Editing an antibody Fv against a bacterial nucleotidyltransferase domain

The target is a bacterial polymerase beta nucleotidyltransferase domain-containing protein: MQIRERDLKILQAIFSRFASVRRVLLFGSRATGTARRASDIDLAVVAPEMSPSEWTELAEQVEESSIIYRIDLVRLDTLPEGTLKEYILREGIPIYQAGES

The starting heavy and light chains, each numbered sequentially, were: VH: EVQLQESGPSLVKPSQTLSLTCSVTGDSVDSDSWSWIRKFPGNKLEYMGYIDDDGDTYYHPSLKSRISITRDTSKNQHYLQLSSVTTEDTATYYCANGGLRYWGEGTLVTVSA VL: DIVLTQSPATLSVTPGDSVSLSCRASQSVEFLLHWYQQKSHESPRLLIKYIVIRESGIPSRFSGSGSGTDFTLSINSVETEDFGMYFCQQSNSLPPTFGGGTKLEIK

Predicted starting complex, target first:
Amino acid sequence: MQIRERDLKILQAIFSRFASVRRVLLFGSRATGTARRASDIDLAVVAPEMSPSEWTELAEQVEESSIIYRIDLVRLDTLPEGTLKEYILREGIPIYQAGES
Amino acid sequence: EVQLQESGPSLVKPSQTLSLTCSVTGDSVDSDSWSWIRKFPGNKLEYMGYIDDDGDTYYHPSLKSRISITRDTSKNQHYLQLSSVTTEDTATYYCANGGLRYWGEGTLVTVSA
Amino acid sequence: DIVLTQSPATLSVTPGDSVSLSCRASQSVEFLLHWYQQKSHESPRLLIKYIVIRESGIPSRFSGSGSGTDFTLSINSVETEDFGMYFCQQSNSLPPTFGGGTKLEIK
């Protein structure tokens, strides 16, 4: 299982508190199916209108959650154009979408 | 903050078994896997293997017949054993987490008669 | 094993210069290419993961680029604390492998 269902629900609840979050995509080893159980959770957040203070608050809520794995949040909107961003958009696994409760 | 520290002998004779301990401290120690890496004279780095938090292991194919990585979760320690060492196993040995973000200080092990 | 070839082996520069360090893979590593710095008597330090993502606390003068088999670490306006060894590392295939390193030294 790429992300535990329990952890997924926690993440979705956190993201839903931020109106500026449009989508969140899983990438990295958990998305490619090569994850070890303790692998980091790499999440790309689509939030083009999010302020820096909102981003800091989002990151704090994710870090303070009960999820035991390390979660690396990356803001997709600030990634340079190129290979990583293309892979995330093409192969990233959606875990949250605004307007889908 | 996660901290790692290697310990063990700095000198091992040929044909013996090299045994090292990695001690882990910090707020997030229960949610990772643990790796061993070595750096040879001349700055060549070699990934040796890992052990997951459920005990599954991976070993570099060239070491598979001689390497064992084990753990004691109650002590928050992980162990490297490398048997039948030769002078070619002289290196600085590092432990690290699975993502290779947190590294120990490294310990130089010399294999010499 | 995937071989990572770094060039040049040594790069002598003056503080303030901008430099590029090359890493070439023997086969595609997709986006799973990472950069480490190792200063004398220190452990490796992760600088950049996934080609382009700077780790927390890493100065913005460090950046990564590339794709597939050809990757670059760029350092704009080298500072005195930047001298040391730089390694690329791939995690696309087991075993993970490191490049042979580039030594960045003061001219």

All structures and binding outcomes here were predicted computationally, and none came from an assay.

Following light p.Phe31Tyr, the first candidate was predicted to bind more tightly than the starting design. In CDR-L1, phenylalanine had rested against target Gly28, Leu84 and Tyr87. Tyrosine kept those contacts, added target Phe27 and hydrogen-bonded to the Gly28 backbone. The hydroxyl probably anchored a ring that already fitted, although target Arg36 lost hydrogen bonds to heavy Ser33 and Gly98. This became the baseline, the best design so far and the parent for further edits.

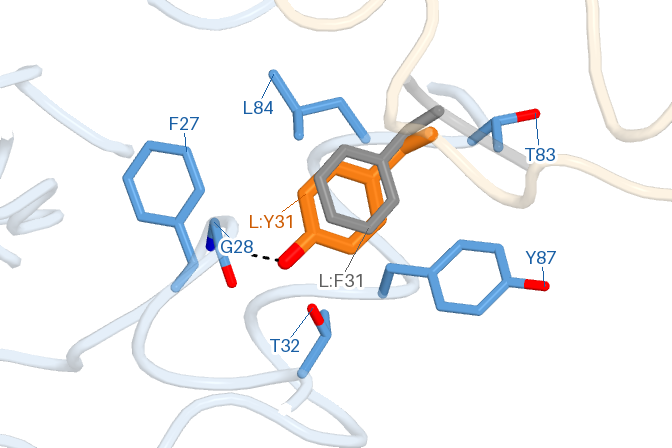
Light p.Phe31Tyr near target Gly28, Leu84 and Tyr87, with the old side chain gray, the new one orange and target residues blue. The close-ups each come from a single predicted structure, whose polar contacts are dashed; only those that persist from model to model count as bonds in the text.

The candidate with heavy p.Asp54Tyr, heavy p.Tyr102Val and light p.Tyr50Asn, versus the baseline: predicted binding was far weaker. Heavy position 54 traded a salt bridge with target Arg37 for a hydrogen bond and packing, and heavy Val102 lost tyrosine's hydrogen bond to target Arg70. In CDR-L2, light Tyr50 had covered target Phe27, Gly28, Asp42 and Leu84 and hydrogen-bonded to Asp42, whereas the smaller asparagine reached only Leu84. Any of these losses could have mattered.

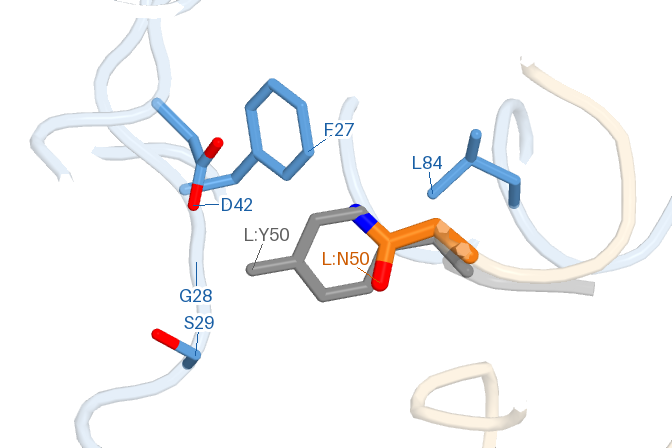
Light p.Tyr50Asn near target Phe27, Asp42 and Leu84.

The heavy p.Ser31Arg variant showed poorer predicted binding. Serine and arginine at this CDR-H1 position both lay against target Ile68, so the long, charged side chain found no new partner. A few contacts appeared elsewhere, including a salt bridge from heavy Asp53 to target Arg4, leaving the decline without a clear explanation.

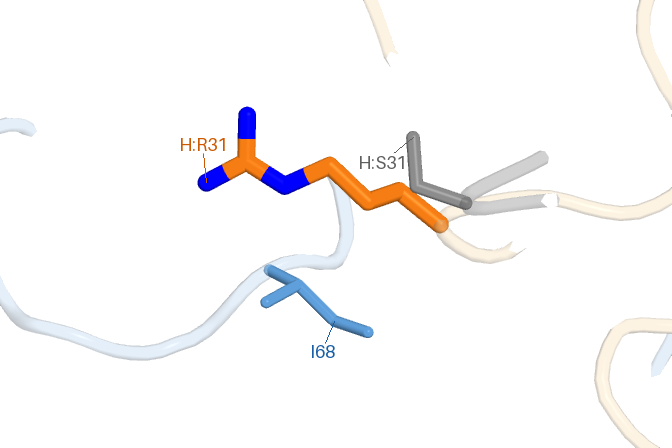
Heavy p.Ser31Arg beside target Ile68.

With heavy p.Asp32Tyr, p.Gly99Asp and p.Arg101Tyr together, binding was expected to tighten. Heavy position 32 went from no stable contact to grazing target Ala38. In CDR-H3, heavy Asp99 made contacts that glycine had lacked: a salt bridge to target Arg36 and a hydrogen bond to the target Asp40 backbone, despite the nearby Asp40 charge. Heavy Arg101 had formed salt bridges with target Asp40 and Asp72 but sat near the positive target Arg70, which tyrosine merely brushed.

Elsewhere, heavy Ser31 gained a hydrogen bond to the target Ile68 backbone, heavy Asp52 gained one to the target Arg37 backbone, and heavy Ser33 regained its bond to Arg36. Better charge matching may have helped, but no edit could be credited alone. All three entered the baseline.

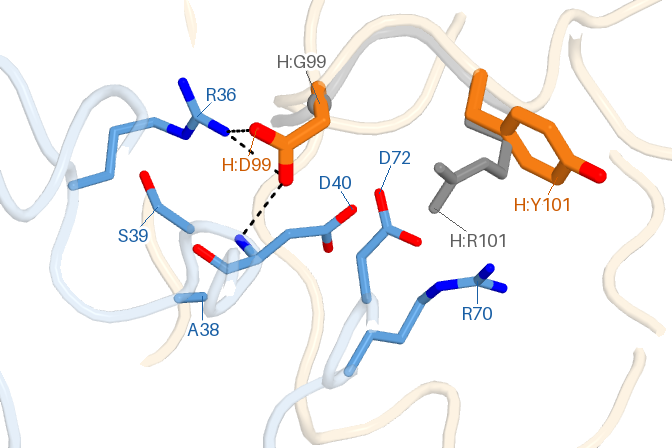
Heavy p.Arg101Tyr and p.Gly99Asp near target Arg36, Asp40, Arg70 and Asp72.

Following heavy p.Tyr32Ile, p.Ser33Glu and p.Tyr50Phe, the next candidate was modelled to bind far less tightly. Heavy Ile32 packed against target Ala38 and Tyr69, heavy Glu33 replaced serine's hydrogen bond to target Arg36 with a salt bridge, and heavy Phe50 met Arg36 as tyrosine had. However, heavy Ser31 let go of target Ile68, and heavy Asp52 stopped packing on Arg36. The new contacts perhaps came at the expense of the surrounding fit.

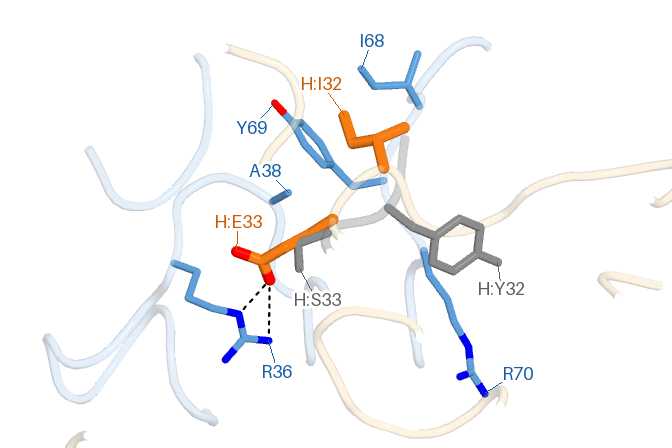
Heavy p.Ser33Glu and p.Tyr32Ile near target Arg36, Ala38 and Tyr69.

The heavy p.Ser31Leu variant against the baseline: it bound more weakly in the prediction. Leucine still touched target Ile68 but had no hydroxyl for the hydrogen bond to its backbone, and neighboring contacts with target Arg36 and Arg37 were lost. Since arginine had also done worse, this position seemed to prefer a small residue.

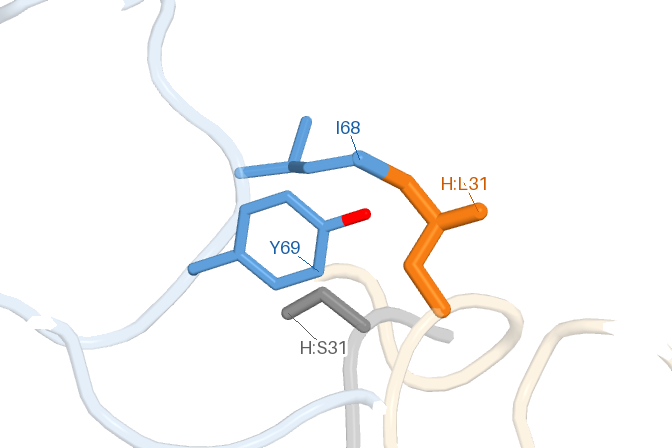
Heavy p.Ser31Leu beside target Ile68 and Tyr69.

The variant combining heavy p.Ser33Glu, heavy p.Asp54Gln and light p.Tyr31Leu showed much poorer computed binding. Previously, heavy Ser33 had bonded to target Arg36, heavy Asp54 had touched target Arg37, and light Tyr31 had bonded to the target Gly28 backbone. The candidate could not be placed reliably on the target, so its new contacts were unknown and the cause stayed open.

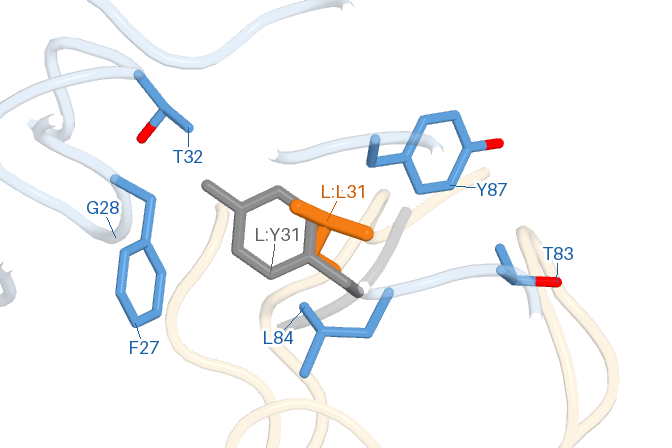
Light p.Tyr31Leu with target Gly28, Leu84 and Tyr87.

After heavy p.Tyr50Ile, light p.Tyr31Phe and light p.Leu32Glu, predicted binding fell sharply. Heavy Ile50 still packed against target Arg36. Light Phe31 kept target Leu84 and Tyr87 but lost Phe27 and Gly28, hydrogen bond included. Light Leu32 had skimmed target Gly28, Ser29 and Thr32, while glutamate made no lasting contact. The loosened hold around Gly28 was a plausible cause, though several heavy-chain hydrogen bonds also disappeared.

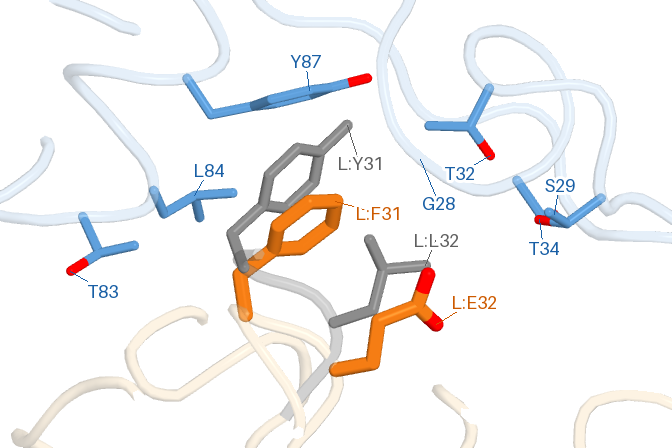
Light p.Tyr31Phe and p.Leu32Glu near target Gly28, Ser29, Leu84 and Tyr87.

Next, heavy p.Ser33Leu, p.Tyr50Gln and p.Asp54Trp versus the baseline: the variant was predicted to be a far weaker binder. Heavy Leu33 packed on target Arg36 and Ala38 without serine's hydrogen bond, heavy Gln50 hardly reached the Arg36 that tyrosine had leaned on, and heavy Trp54 touched target Arg37 as aspartate had. Heavy Asp52 and Asp56 gained salt bridges to Arg37, which apparently did not compensate for lost packing and hydrogen bonds, including Asp52's to the Arg37 backbone.

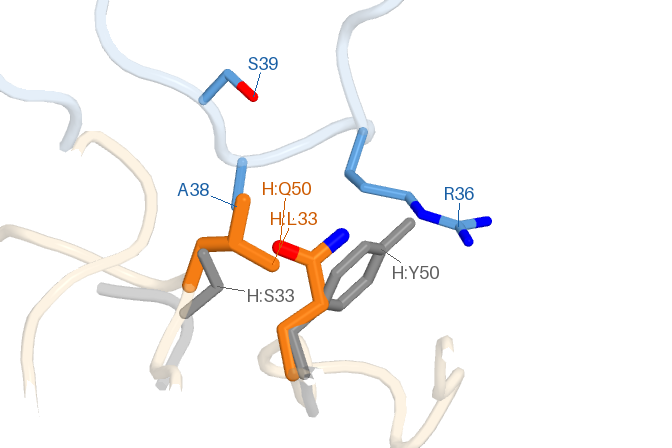
Heavy p.Ser33Leu and p.Tyr50Gln near target Arg36 and Ala38.

The heavy p.Asp53Glu candidate showed markedly poorer modelled binding. In CDR-H2, aspartate had packed against target Arg37 and Ala38, with a salt bridge to Arg37 and a hydrogen bond to target Tyr69. Glutamate kept the packing and the Tyr69 bond but lost the salt bridge, and heavy Ser31 and Ser33 lost their hydrogen bonds. With charge unchanged, one extra methylene was probably enough to misplace the carboxylate.

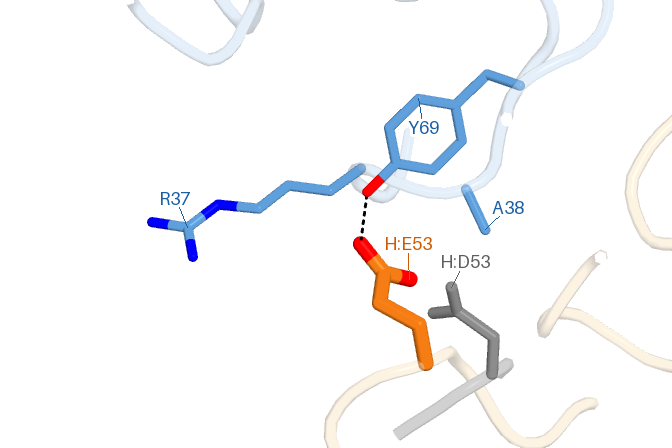
Heavy p.Asp53Glu among target Arg37, Ala38 and Tyr69.

Following heavy p.Gly98Asp, the Fv was expected to bind much less tightly. This CDR-H3 glycine had hydrogen-bonded through its backbone to target Arg36. Aspartate lost that bond and only grazed target Arg36, Ala38 and Ser39, forming no salt bridge. Heavy Ser33 and Asp52 also lost their hold on Arg36, suggesting that a side chain here disturbed the whole site.

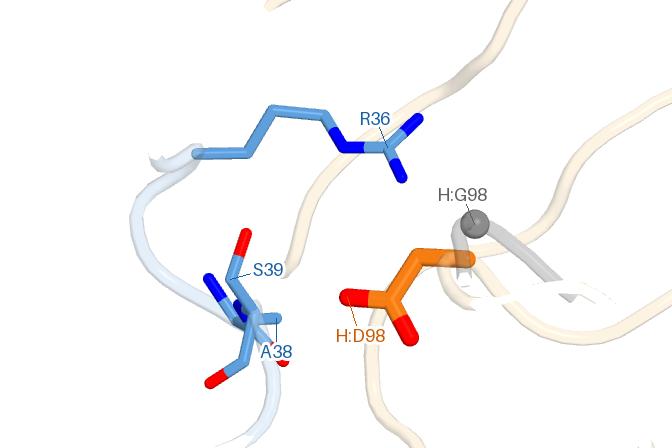
Heavy p.Gly98Asp near target Arg36, Ala38 and Ser39.

Light p.Tyr31Phe alone, set against the baseline: the variant came out far weaker in the prediction. The ring still met target Gly28, Leu84 and Tyr87, but the Phe27 contact and the hydrogen bond to the Gly28 backbone were gone. This reversal isolated the hydroxyl and supported its importance with the edited heavy chain too.

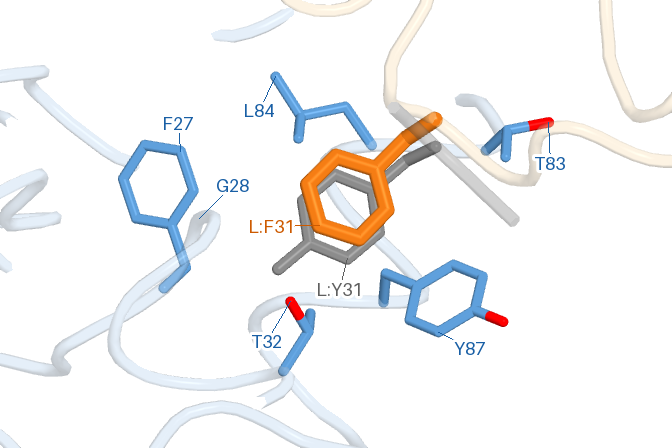
Light p.Tyr31Phe near target Phe27, Gly28, Leu84 and Tyr87.

The light p.Tyr50Arg variant showed far poorer predicted binding. Arginine formed salt bridges with target Asp42 and Asp72 and kept the Leu84 contact, but gave up tyrosine's packing on target Phe27, Gly28 and Asp42. Some heavy-chain contacts also disappeared. As with asparagine earlier, the missing aromatic ring was a likely cost, and complementary charge did not make up for it.

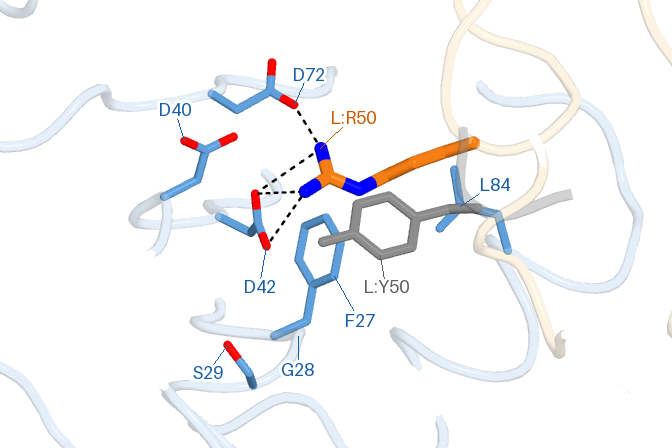
Light p.Tyr50Arg near target Phe27, Asp42, Asp72 and Leu84.

Following heavy p.Asp30Thr, the candidate was computed to bind more tightly. Aspartate at this CDR-H1 position had made no consistent contact, whereas threonine packed against target Tyr69 and Arg70. Neighboring heavy Ser31 also reached Tyr69, and its hydrogen bond to target Ile68 became backbone-to-backbone. An uncharged side chain probably let the loop settle against the target. The edit joined the baseline.

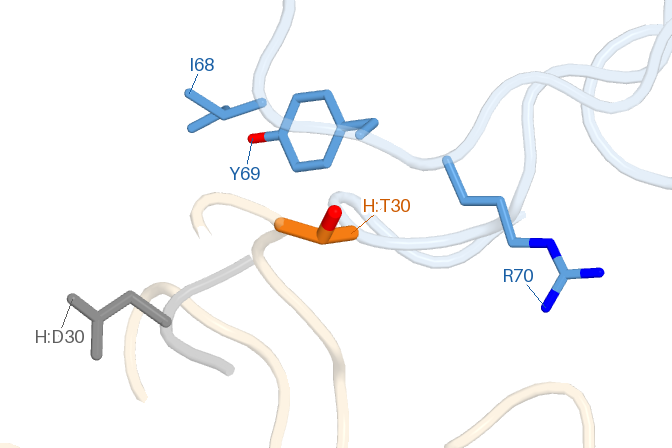
Heavy p.Asp30Thr near target Ile68, Tyr69 and Arg70, with the old binder laid onto the new pose.

The heavy p.Gly98Thr variant versus this baseline: modelled binding was much weaker. Threonine made no stable target contact, and both glycine's backbone bond and heavy Ser33's bond to target Arg36 vanished. A neutral side chain had now fared poorly here, as had an acidic one, suggesting a need for glycine's small size or backbone flexibility.

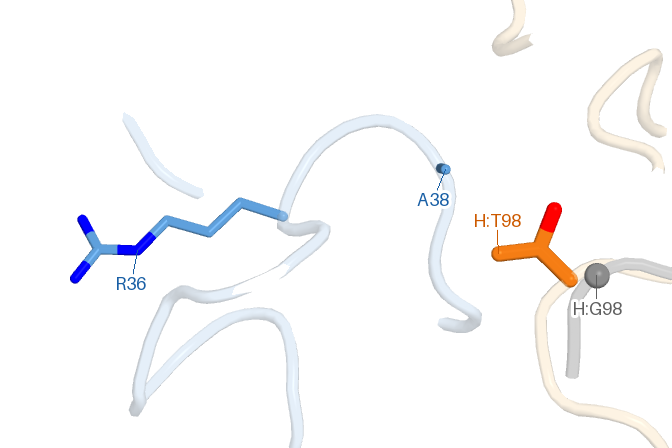
Heavy p.Gly98Thr near target Arg36 and Ala38.

The heavy p.Asp99Glu candidate showed essentially unchanged predicted binding. Glutamate preserved the salt bridge to target Arg36, along with the packing and backbone hydrogen bond at target Asp40, whose like charge remained close. Unlike heavy position 53, this spot apparently had room for either acid. The baseline kept aspartate.

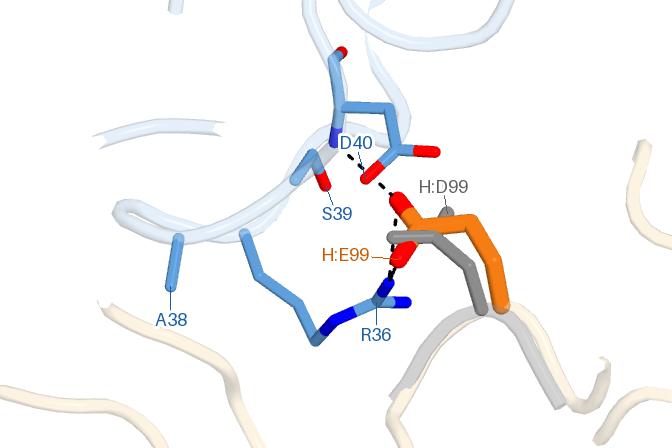
Heavy p.Asp99Glu near target Arg36 and Asp40.

Following heavy p.Thr30Ile, the candidate was predicted to bind about as tightly as the baseline. Isoleucine retained the contacts with target Tyr69 and Arg70 and added Ile68, without evident benefit. Both residues are uncharged and beta-branched, so threonine's hydroxyl seemed dispensable. Threonine stayed.

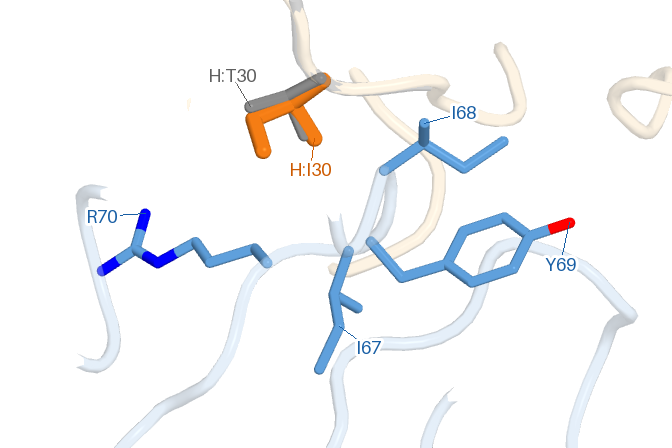
Heavy p.Thr30Ile beside target Ile68, Tyr69 and Arg70.

The best design overall carried light p.Phe31Tyr with heavy p.Asp30Thr, p.Asp32Tyr, p.Gly99Asp and p.Arg101Tyr. It was predicted to bind far better than the start, with a confidently modelled interface in which heavy Tyr101 hydrogen-bonded to target Asp40 and Arg70.

Its sequences were: VH: EVQLQESGPSLVKPSQTLSLTCSVTGDSVTSYSWSWIRKFPGNKLEYMGYIDDDGDTYYHPSLKSRISITRDTSKNQHYLQLSSVTTEDTATYYCANGDLYYWGEGTLVTVSA VL: DIVLTQSPATLSVTPGDSVSLSCRASQSVEYLLHWYQQKSHESPRLLIKYIVIRESGIPSRFSGSGSGTDFTLSINSVETEDFGMYFCQQSNSLPPTFGGGTKLEIK

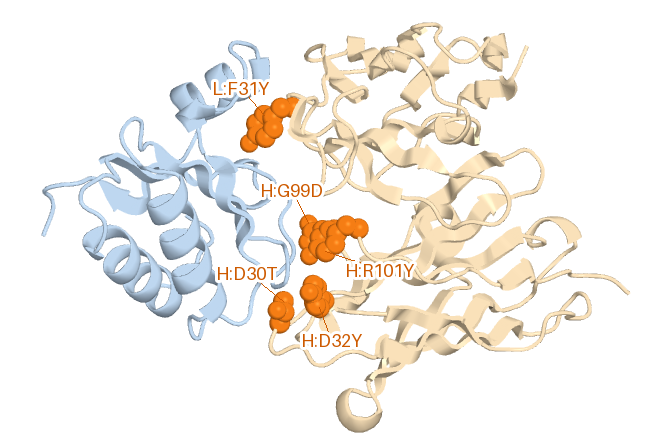
The final complex, with the target pale blue, the binder pale orange and side chains that differ from the start as orange spheres.

On the light chain, the predictions favored two tyrosines over target Phe27, Gly28 and Leu84: Tyr31 bonding to the Gly28 backbone and Tyr50 to Asp42. On the heavy chain, they favored closely fitted partners for target Arg36 and Arg37, namely glycine at 98, aspartate at 53 and either acid at 99. Heavy Ser33, Tyr50 and Asp52 completed that site, though none was edited alone. Target Ile68 to Arg70 was best met by an uncharged, branched residue at heavy 30 and a small serine at heavy 31.

The changes to avoid were adding a side chain at heavy 98, lengthening heavy 31 or 53, removing the light Tyr31 hydroxyl, and trading the light Tyr50 ring for charge. Extra salt bridges repeatedly failed to improve predicted binding when the surrounding fit was lost.